Researcher: The target is a DUF465 domain-containing protein from Roseomonas, possibly a single domain of it: MSRQLKTEKACDWLAALDRRHAHLEATLREALACSLPGSERLNQIKSEKLRVKDQIASLNLYLRGKPISGSEPSAQC

The starting nanobody, numbered sequentially along its chain, is: QVQLQESGGGLVQAGGSLRLSCAASGRTFSNAIMGWFRQAPGTEREFVAAIDWSGGSSYYADSVKGRFTISIDKAKNTVYLQMNSLKPEDTAVYYCAALIFLPGGEPDDYWGQGTQVTVSS

Folding the sequences together gives this model.
Amino acid sequence: MSRQLKTEKACDWLAALDRRHAHLEATLREALACSLPGSERLNQIKSEKLRVKDQIASLNLYLRGKPISGSEPSAQC
Amino acid sequence: QVQLQESGGGLVQAGGSLRLSCAASGRTFSNAIMGWFRQAPGTEREFVAAIDWSGGSSYYADSVKGRFTISIDKAKNTVYLQMNSLKPEDTAVYYCAALIFLPGGEPDDYWGQGTQVTVSS
């Protein structure tokens, strides 16, 4: 079965993760105003942000490795 | 291989509640995100909620935050979406989805067939 049928769905996930990353950046900015450096809360937010960034990168690599349909040779999401 | 099957959809009056279930079969989830997306007629599919399978954080679209709760039962390999204070705007086909990261970081995604939720006024 062709992996091309999953490209549209992977793009849905990428959009969701992009929004989550932006939310975590805003949360981190707020937490930095209220927390001491190295706090458990700050470390948890930073770790989650890094995990989401890695997930986004993995999806982008996956999408770049797939053939583009006949109408959009350079299109991604 | 992973198969996802949604259930629990139906017709409900505005202000009511429904609980959607998504039974997952196949391999064990160790580095996965489980989530729900929805699509109303004439609109693009939109994100609803997601949860990290390993007991991590959950994340919601602004339109459902405070009304919907995503949860997991690892013993049953099942993800739930508790939907309270339902509005006609929540009417859509709801899809369960999984994003799995294999050893080495390669992603794999799986989607259910969808379950209809209709909220009448």

Modeller: Every structure here, and every gain, loss or tie in binding, is computed rather than measured.

Researcher: The first trial is P107R, in the binder's CDR3. Would it outcompete the starting design?

Modeller: No, it is predicted to lose. Proline packs against the target's L59 and Y62, whereas the arginine variant has no reliable pose. A long, charged side chain probably suits that hydrophobic patch poorly. The starting design remains the current lead.

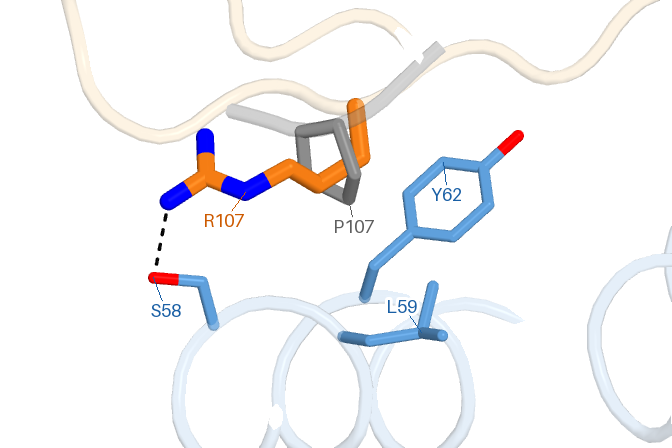
P107R beside target S58, L59 and Y62, with the old side chain gray, the new one orange and target residues blue. Only one of the repeated predictions is pictured each time, with dashes for its possible hydrogen bonds; some don't hold up in repeat predictions, and the text doesn't count them.

Researcher: What happens to binding with Y110H, also in CDR3?

Modeller: It likely stays put. Neither tyrosine nor histidine makes lasting contact with the target, which may explain the tolerance. Binder F47 picks up packing against target R19 without evident benefit, and Y110 stays.

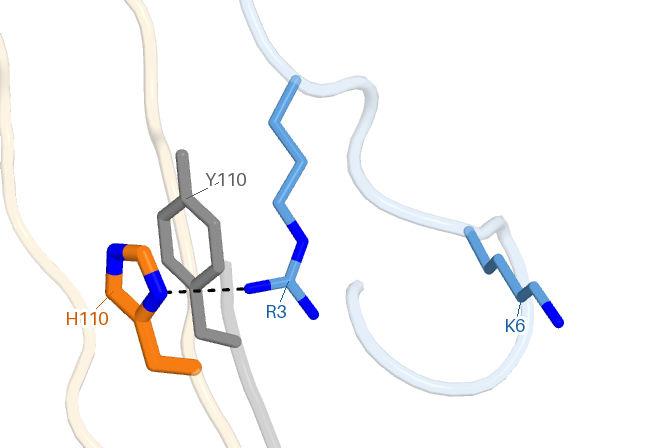
Y110H with target R3 and K6.

Researcher: Is I33Q, in CDR1, better, worse or the same as the current lead?

Modeller: Better, by prediction. Isoleucine rests against target W13. Glutamine keeps that contact, reaches target L17 and hydrogen-bonds to target Q55, so its polar tip seems to add something isoleucine cannot. Elsewhere, binder N31 also bonds to Q55, binder A50 meets W13, and binder R45 no longer sits close to the like-charged target K9. I33Q is carried forward.

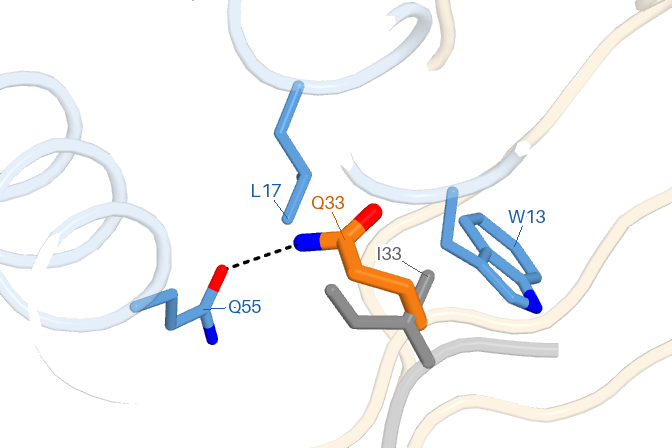
I33Q with target W13, L17 and Q55.

Researcher: Does P107R leave binding unchanged on this new background?

Modeller: No, predicted binding drops sharply. Proline here lies against target S58, L59 and Y62, and with arginine the binder again cannot be placed with confidence. The gain at binder position 33 does not rescue it, so proline stays.

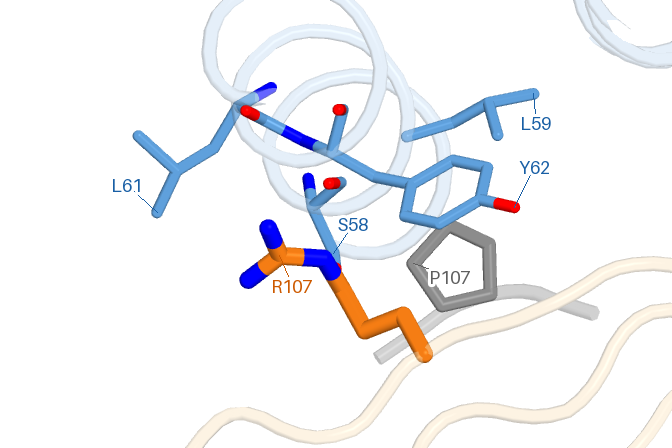
P107R with target S58, L59, L61 and Y62.

Researcher: Would G35D, in CDR1, outcompete the current lead?

Modeller: No, it is expected to lose badly. Glycine only grazes target W13, while aspartate presses against it. Binder A50 loses its own W13 contact, although binder Q33 and Y59 gain packing on target Q55 and H23, respectively. Crowding the tryptophan with a carboxylate that prefers water is a plausible cause. Glycine is kept.

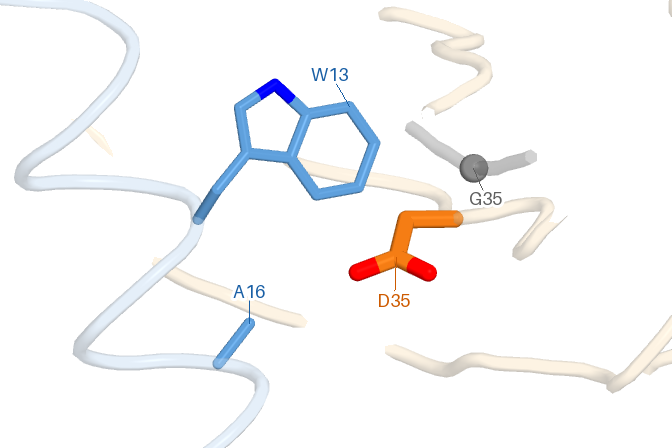
G35D with target W13 and A16.

Researcher: What happens with Y59V, in the binder's CDR2?

Modeller: Binding likely goes down. Tyrosine covers target A16 and R20, while valine touches R19 and R20. Binder A50 gains a backbone hydrogen bond to R20 and binder F101 reaches target L59, but binder A50 and W111 both lose target W13. The broad ring may help seat the binder, and it stays.

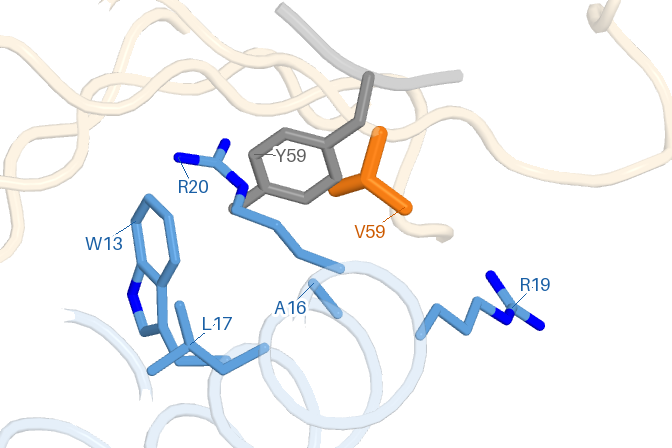
Y59V with target W13, A16, L17, R19 and R20.

Researcher: Is P107G better, worse or the same?

Modeller: The prediction is worse. Proline's packing on target S58, L59 and Y62 dwindles to a faint brush with S58 and Y62, and binder N31 loses its hydrogen bond to target Q55. Glycine probably leaves the patch uncovered and may also loosen the loop. The current lead stands.

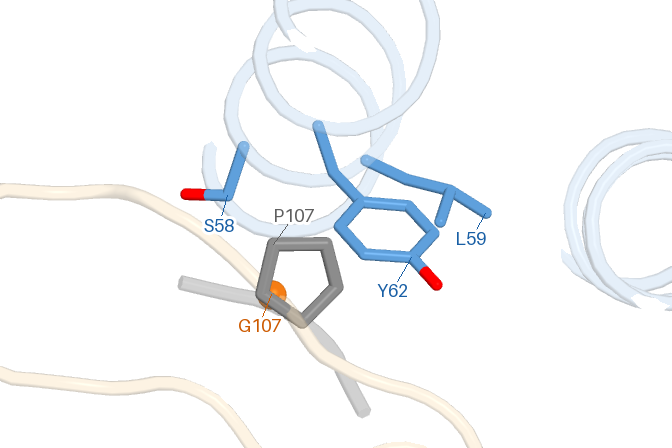
P107G with target S58, L59 and Y62.

Researcher: Does D52W, in CDR2, leave binding unchanged?

Modeller: Yes, about unchanged in the models. Aspartate forms a salt bridge with target R51 but lies near the negative target E48. Tryptophan gives up both the attraction and the repulsion, packing on target R51 and Q55 instead. The bond from binder N31 to Q55 goes, as does binder Q33's contact with target L17. These changes may cancel, and D52 remains.

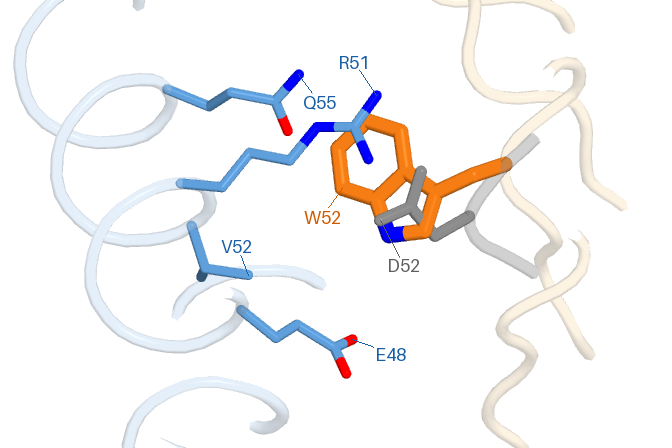
D52W with target E48, R51, V52 and Q55.

Researcher: Would A97V, at the base of CDR3, outcompete the current lead?

Modeller: No, it is predicted to fall far behind. Alanine sits against target W13, and the valine variant finds no dependable pose. With no new contacts to inspect, I can only infer that a branched side chain takes up room the tryptophan needs. Alanine stays.

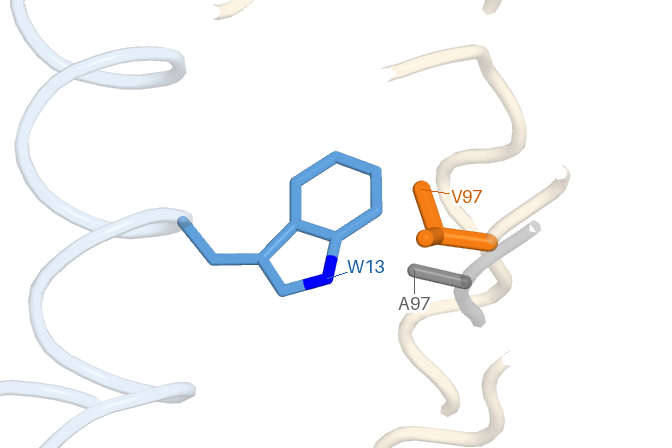
A97V with target W13.

Researcher: What happens to binding with D109M, in CDR3?

Modeller: It likely goes up. Aspartate touches target K6 and makes a backbone hydrogen bond with it. Methionine instead lies against target K9, A10 and Y62. Its flexible, nonpolar side chain seems well suited to the alanine, the aromatic ring and the hydrocarbon stem of the lysine. D109M joins I33Q in the current lead.

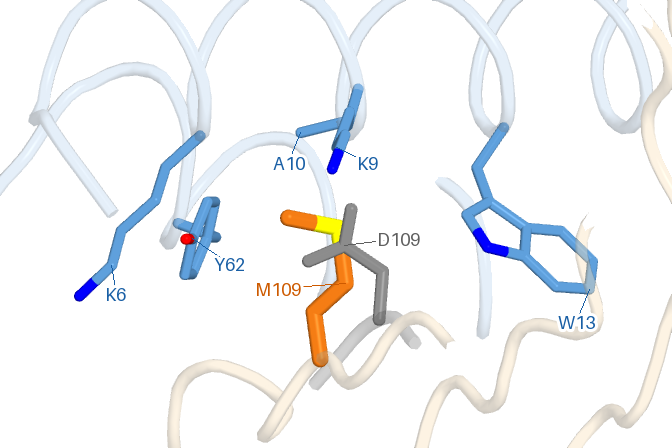
D109M with target K6, K9, A10, W13 and Y62.

Researcher: Is Q33E, back in CDR1, better, worse or the same?

Modeller: About the same, as modelled. Glutamate preserves glutamine's packing on target W13 and its hydrogen bond to target Q55. It adds packing on Q55 and a salt bridge with target R51, which binder D52 now packs against too. The cost of stripping water from the charge may offset the new attraction. Q33 stays.

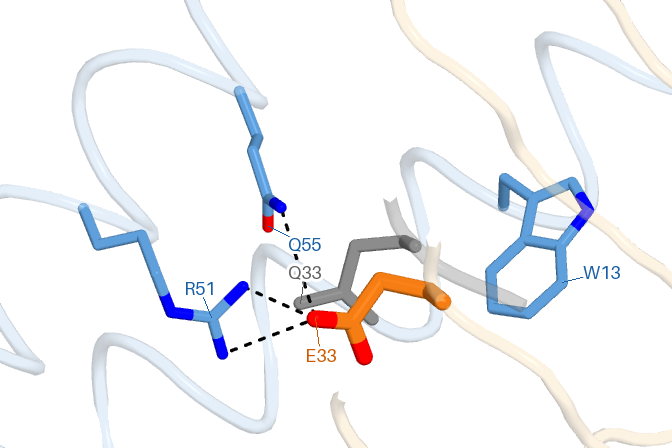
Q33E with target W13, R51 and Q55.

Researcher: Does Y59R, in CDR2, leave binding unchanged?

Modeller: No, computed binding falls steeply. Arginine touches target A16 and R20 just as tyrosine does, but brings a positive charge close to R20. Repulsion, on top of losing the ring, is the likely reason. Tyrosine is retained.

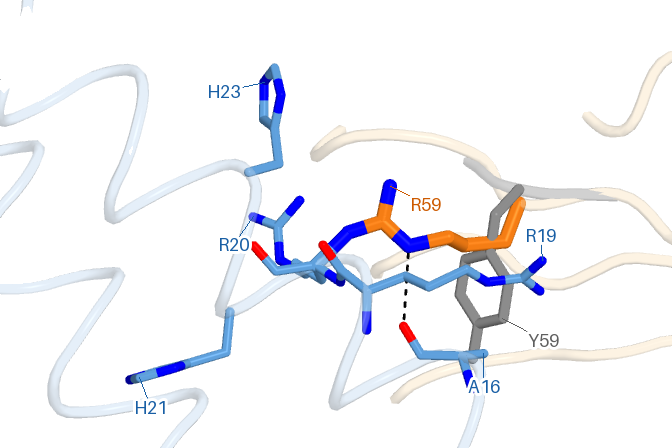
Y59R with target A16, R19, R20, H21 and H23, the old binder overlaid on the new pose.

Researcher: Would Y59L outcompete the current lead?

Modeller: No, plausibly it would lose. Leucine keeps tyrosine's contacts with target A16 and R20 and adds R19. R20 also gains a hydrogen bond with binder Q33 and backbone hydrogen bonds with binder A50 and S57. These gains do not explain a decline, but valine, arginine and leucine all lack the aromatic ring, which may lie particularly well against R20. Tyrosine stays.

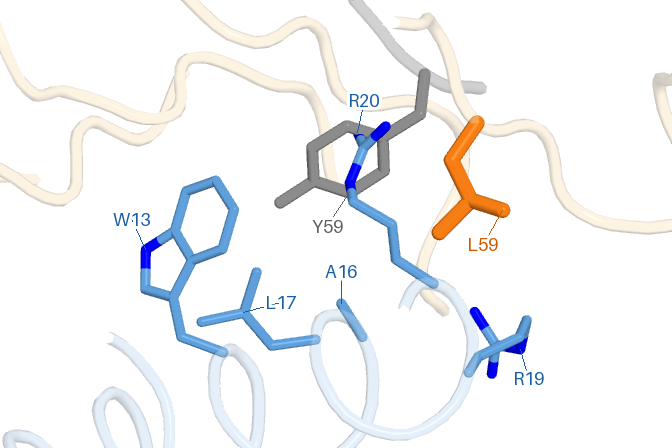
Y59L with target W13, A16, L17, R19 and R20.

Researcher: What happens with E106G, in CDR3?

Modeller: Predicted binding holds roughly steady. Glutamate leans on target Y62, while glycine makes no persistent contact. That suggests the glutamate's packing contributes little, but there is no gain either, so E106 remains.

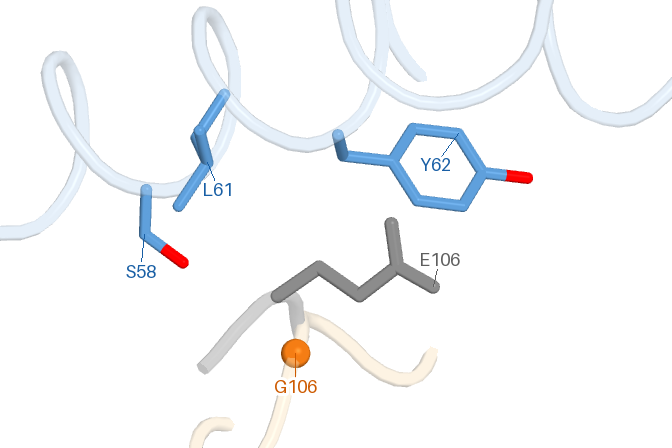
E106G with target S58, L61 and Y62.

Researcher: Is A50L, in CDR2, better, worse or the same?

Modeller: It is expected to be about the same. Alanine touches target W13, and leucine extends that to target A16 and R20, while binder Y59 gains target R19 and H23. There appears to be room here, though the contacts do not show why filling it brings no advantage. A50 stays.

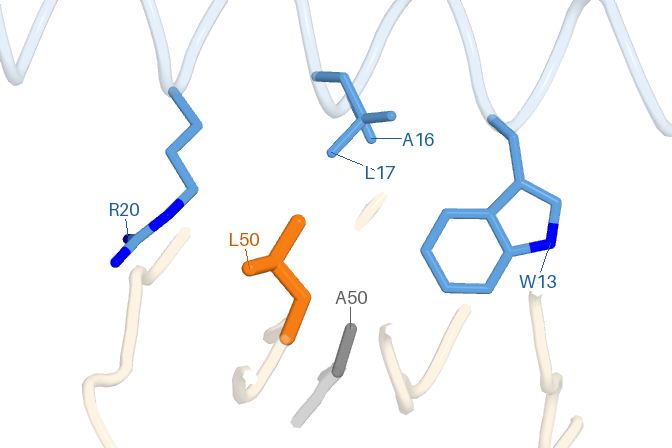
A50L with target W13, A16, L17 and R20.

Researcher: Does P107L, in CDR3, leave binding unchanged?

Modeller: No, predicted binding goes up. In the current lead, proline packs on target L59 and Y62. Leucine covers both plus target S58, and binder G105 gains a backbone hydrogen bond to S58. Taken with arginine and glycine, this suggests the site wants nonpolar bulk and does not depend on proline's rigidity. P107L is carried forward.

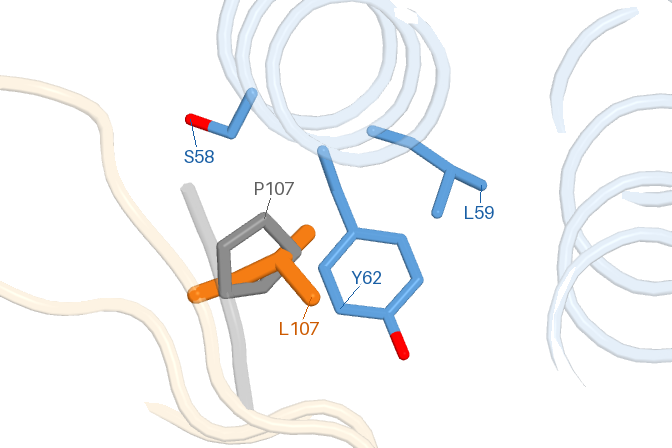
P107L with target S58, L59 and Y62.

Researcher: Would G104A, in the same loop, outcompete the current lead?

Modeller: Plausibly not; they look evenly matched. Glycine and alanine both just skim target L61, so the added methyl group probably has little to act on. Binder D62 loses its salt bridge with target R19 at no apparent cost. G104 is kept.

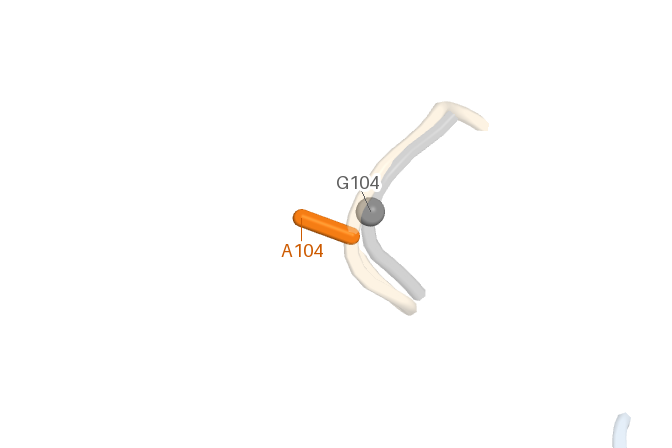
G104A, with no target residue near enough to be drawn.

Researcher: What happens to binding with L99Q, in CDR3?

Modeller: It likely goes down. Leucine spans target W13 and L59, whereas glutamine holds only W13. A polar amide is probably a poor fit between these hydrophobic residues. Binder M109 also loses contact with target K6, and binder D62 its salt bridge with target R19, though that bridge seemed dispensable in the G104A trial. Leucine stays.

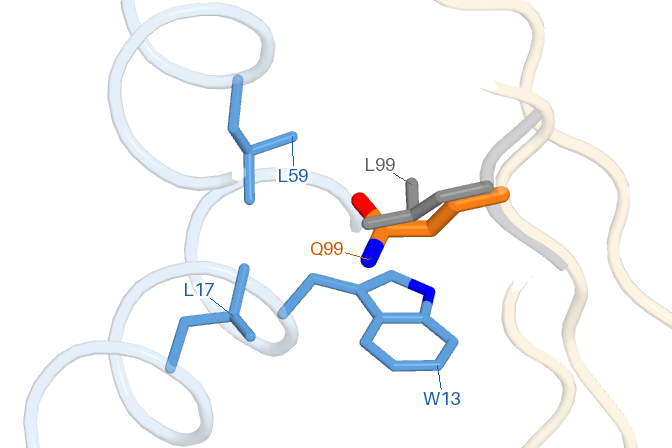
L99Q with target W13, L17 and L59.

Researcher: Which design comes out best overall?

Modeller: The one carrying I33Q, D109M and P107L. It has a confidently modelled interface and is predicted to bind far better than the start.

Its sequence is: QVQLQESGGGLVQAGGSLRLSCAASGRTFSNAQMGWFRQAPGTEREFVAAIDWSGGSSYYADSVKGRFTISIDKAKNTVYLQMNSLKPEDTAVYYCAALIFLPGGELDMYWGQGTQVTVSS

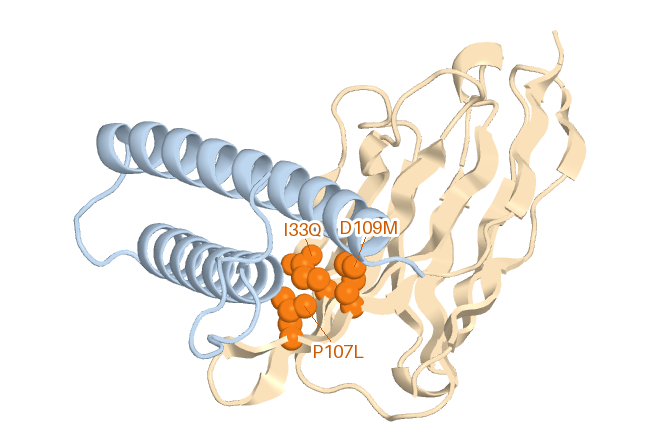
The final complex, with the target pale blue, the binder pale orange and the side chains that differ from the start as orange spheres.

Researcher: What does this target want from a binder?

Modeller: The predictions favor a close-fitting, largely nonpolar pocket around target W13, lined by binder Q33, F37, A50, A97, L99 and W111. Within the binder, they favor glycine at 35, alanine at 97 and leucine at 99, while 50 tolerates more bulk. Position 33 does well with glutamine or glutamate, which can rest on W13 and hydrogen-bond to target Q55.

They also favor hydrophobic side chains in CDR3: leucine at 107 over target S58, L59 and Y62, and methionine at 109 against target K6, K9, A10 and Y62. In CDR2, tyrosine at 59 is preferred over target A16 and R20. Binder R45, D52 and D62 form modelled salt bridges with target D12, R51 and R19, respectively, but the latter two look replaceable, and no trial mutates R45.

The binder changes to avoid, by these predictions, are aspartate at 35 or valine at 97 beside the tryptophan, glutamine at 99, arginine or glycine at 107, and loss of the ring at 59, especially to a positive charge next to target R20.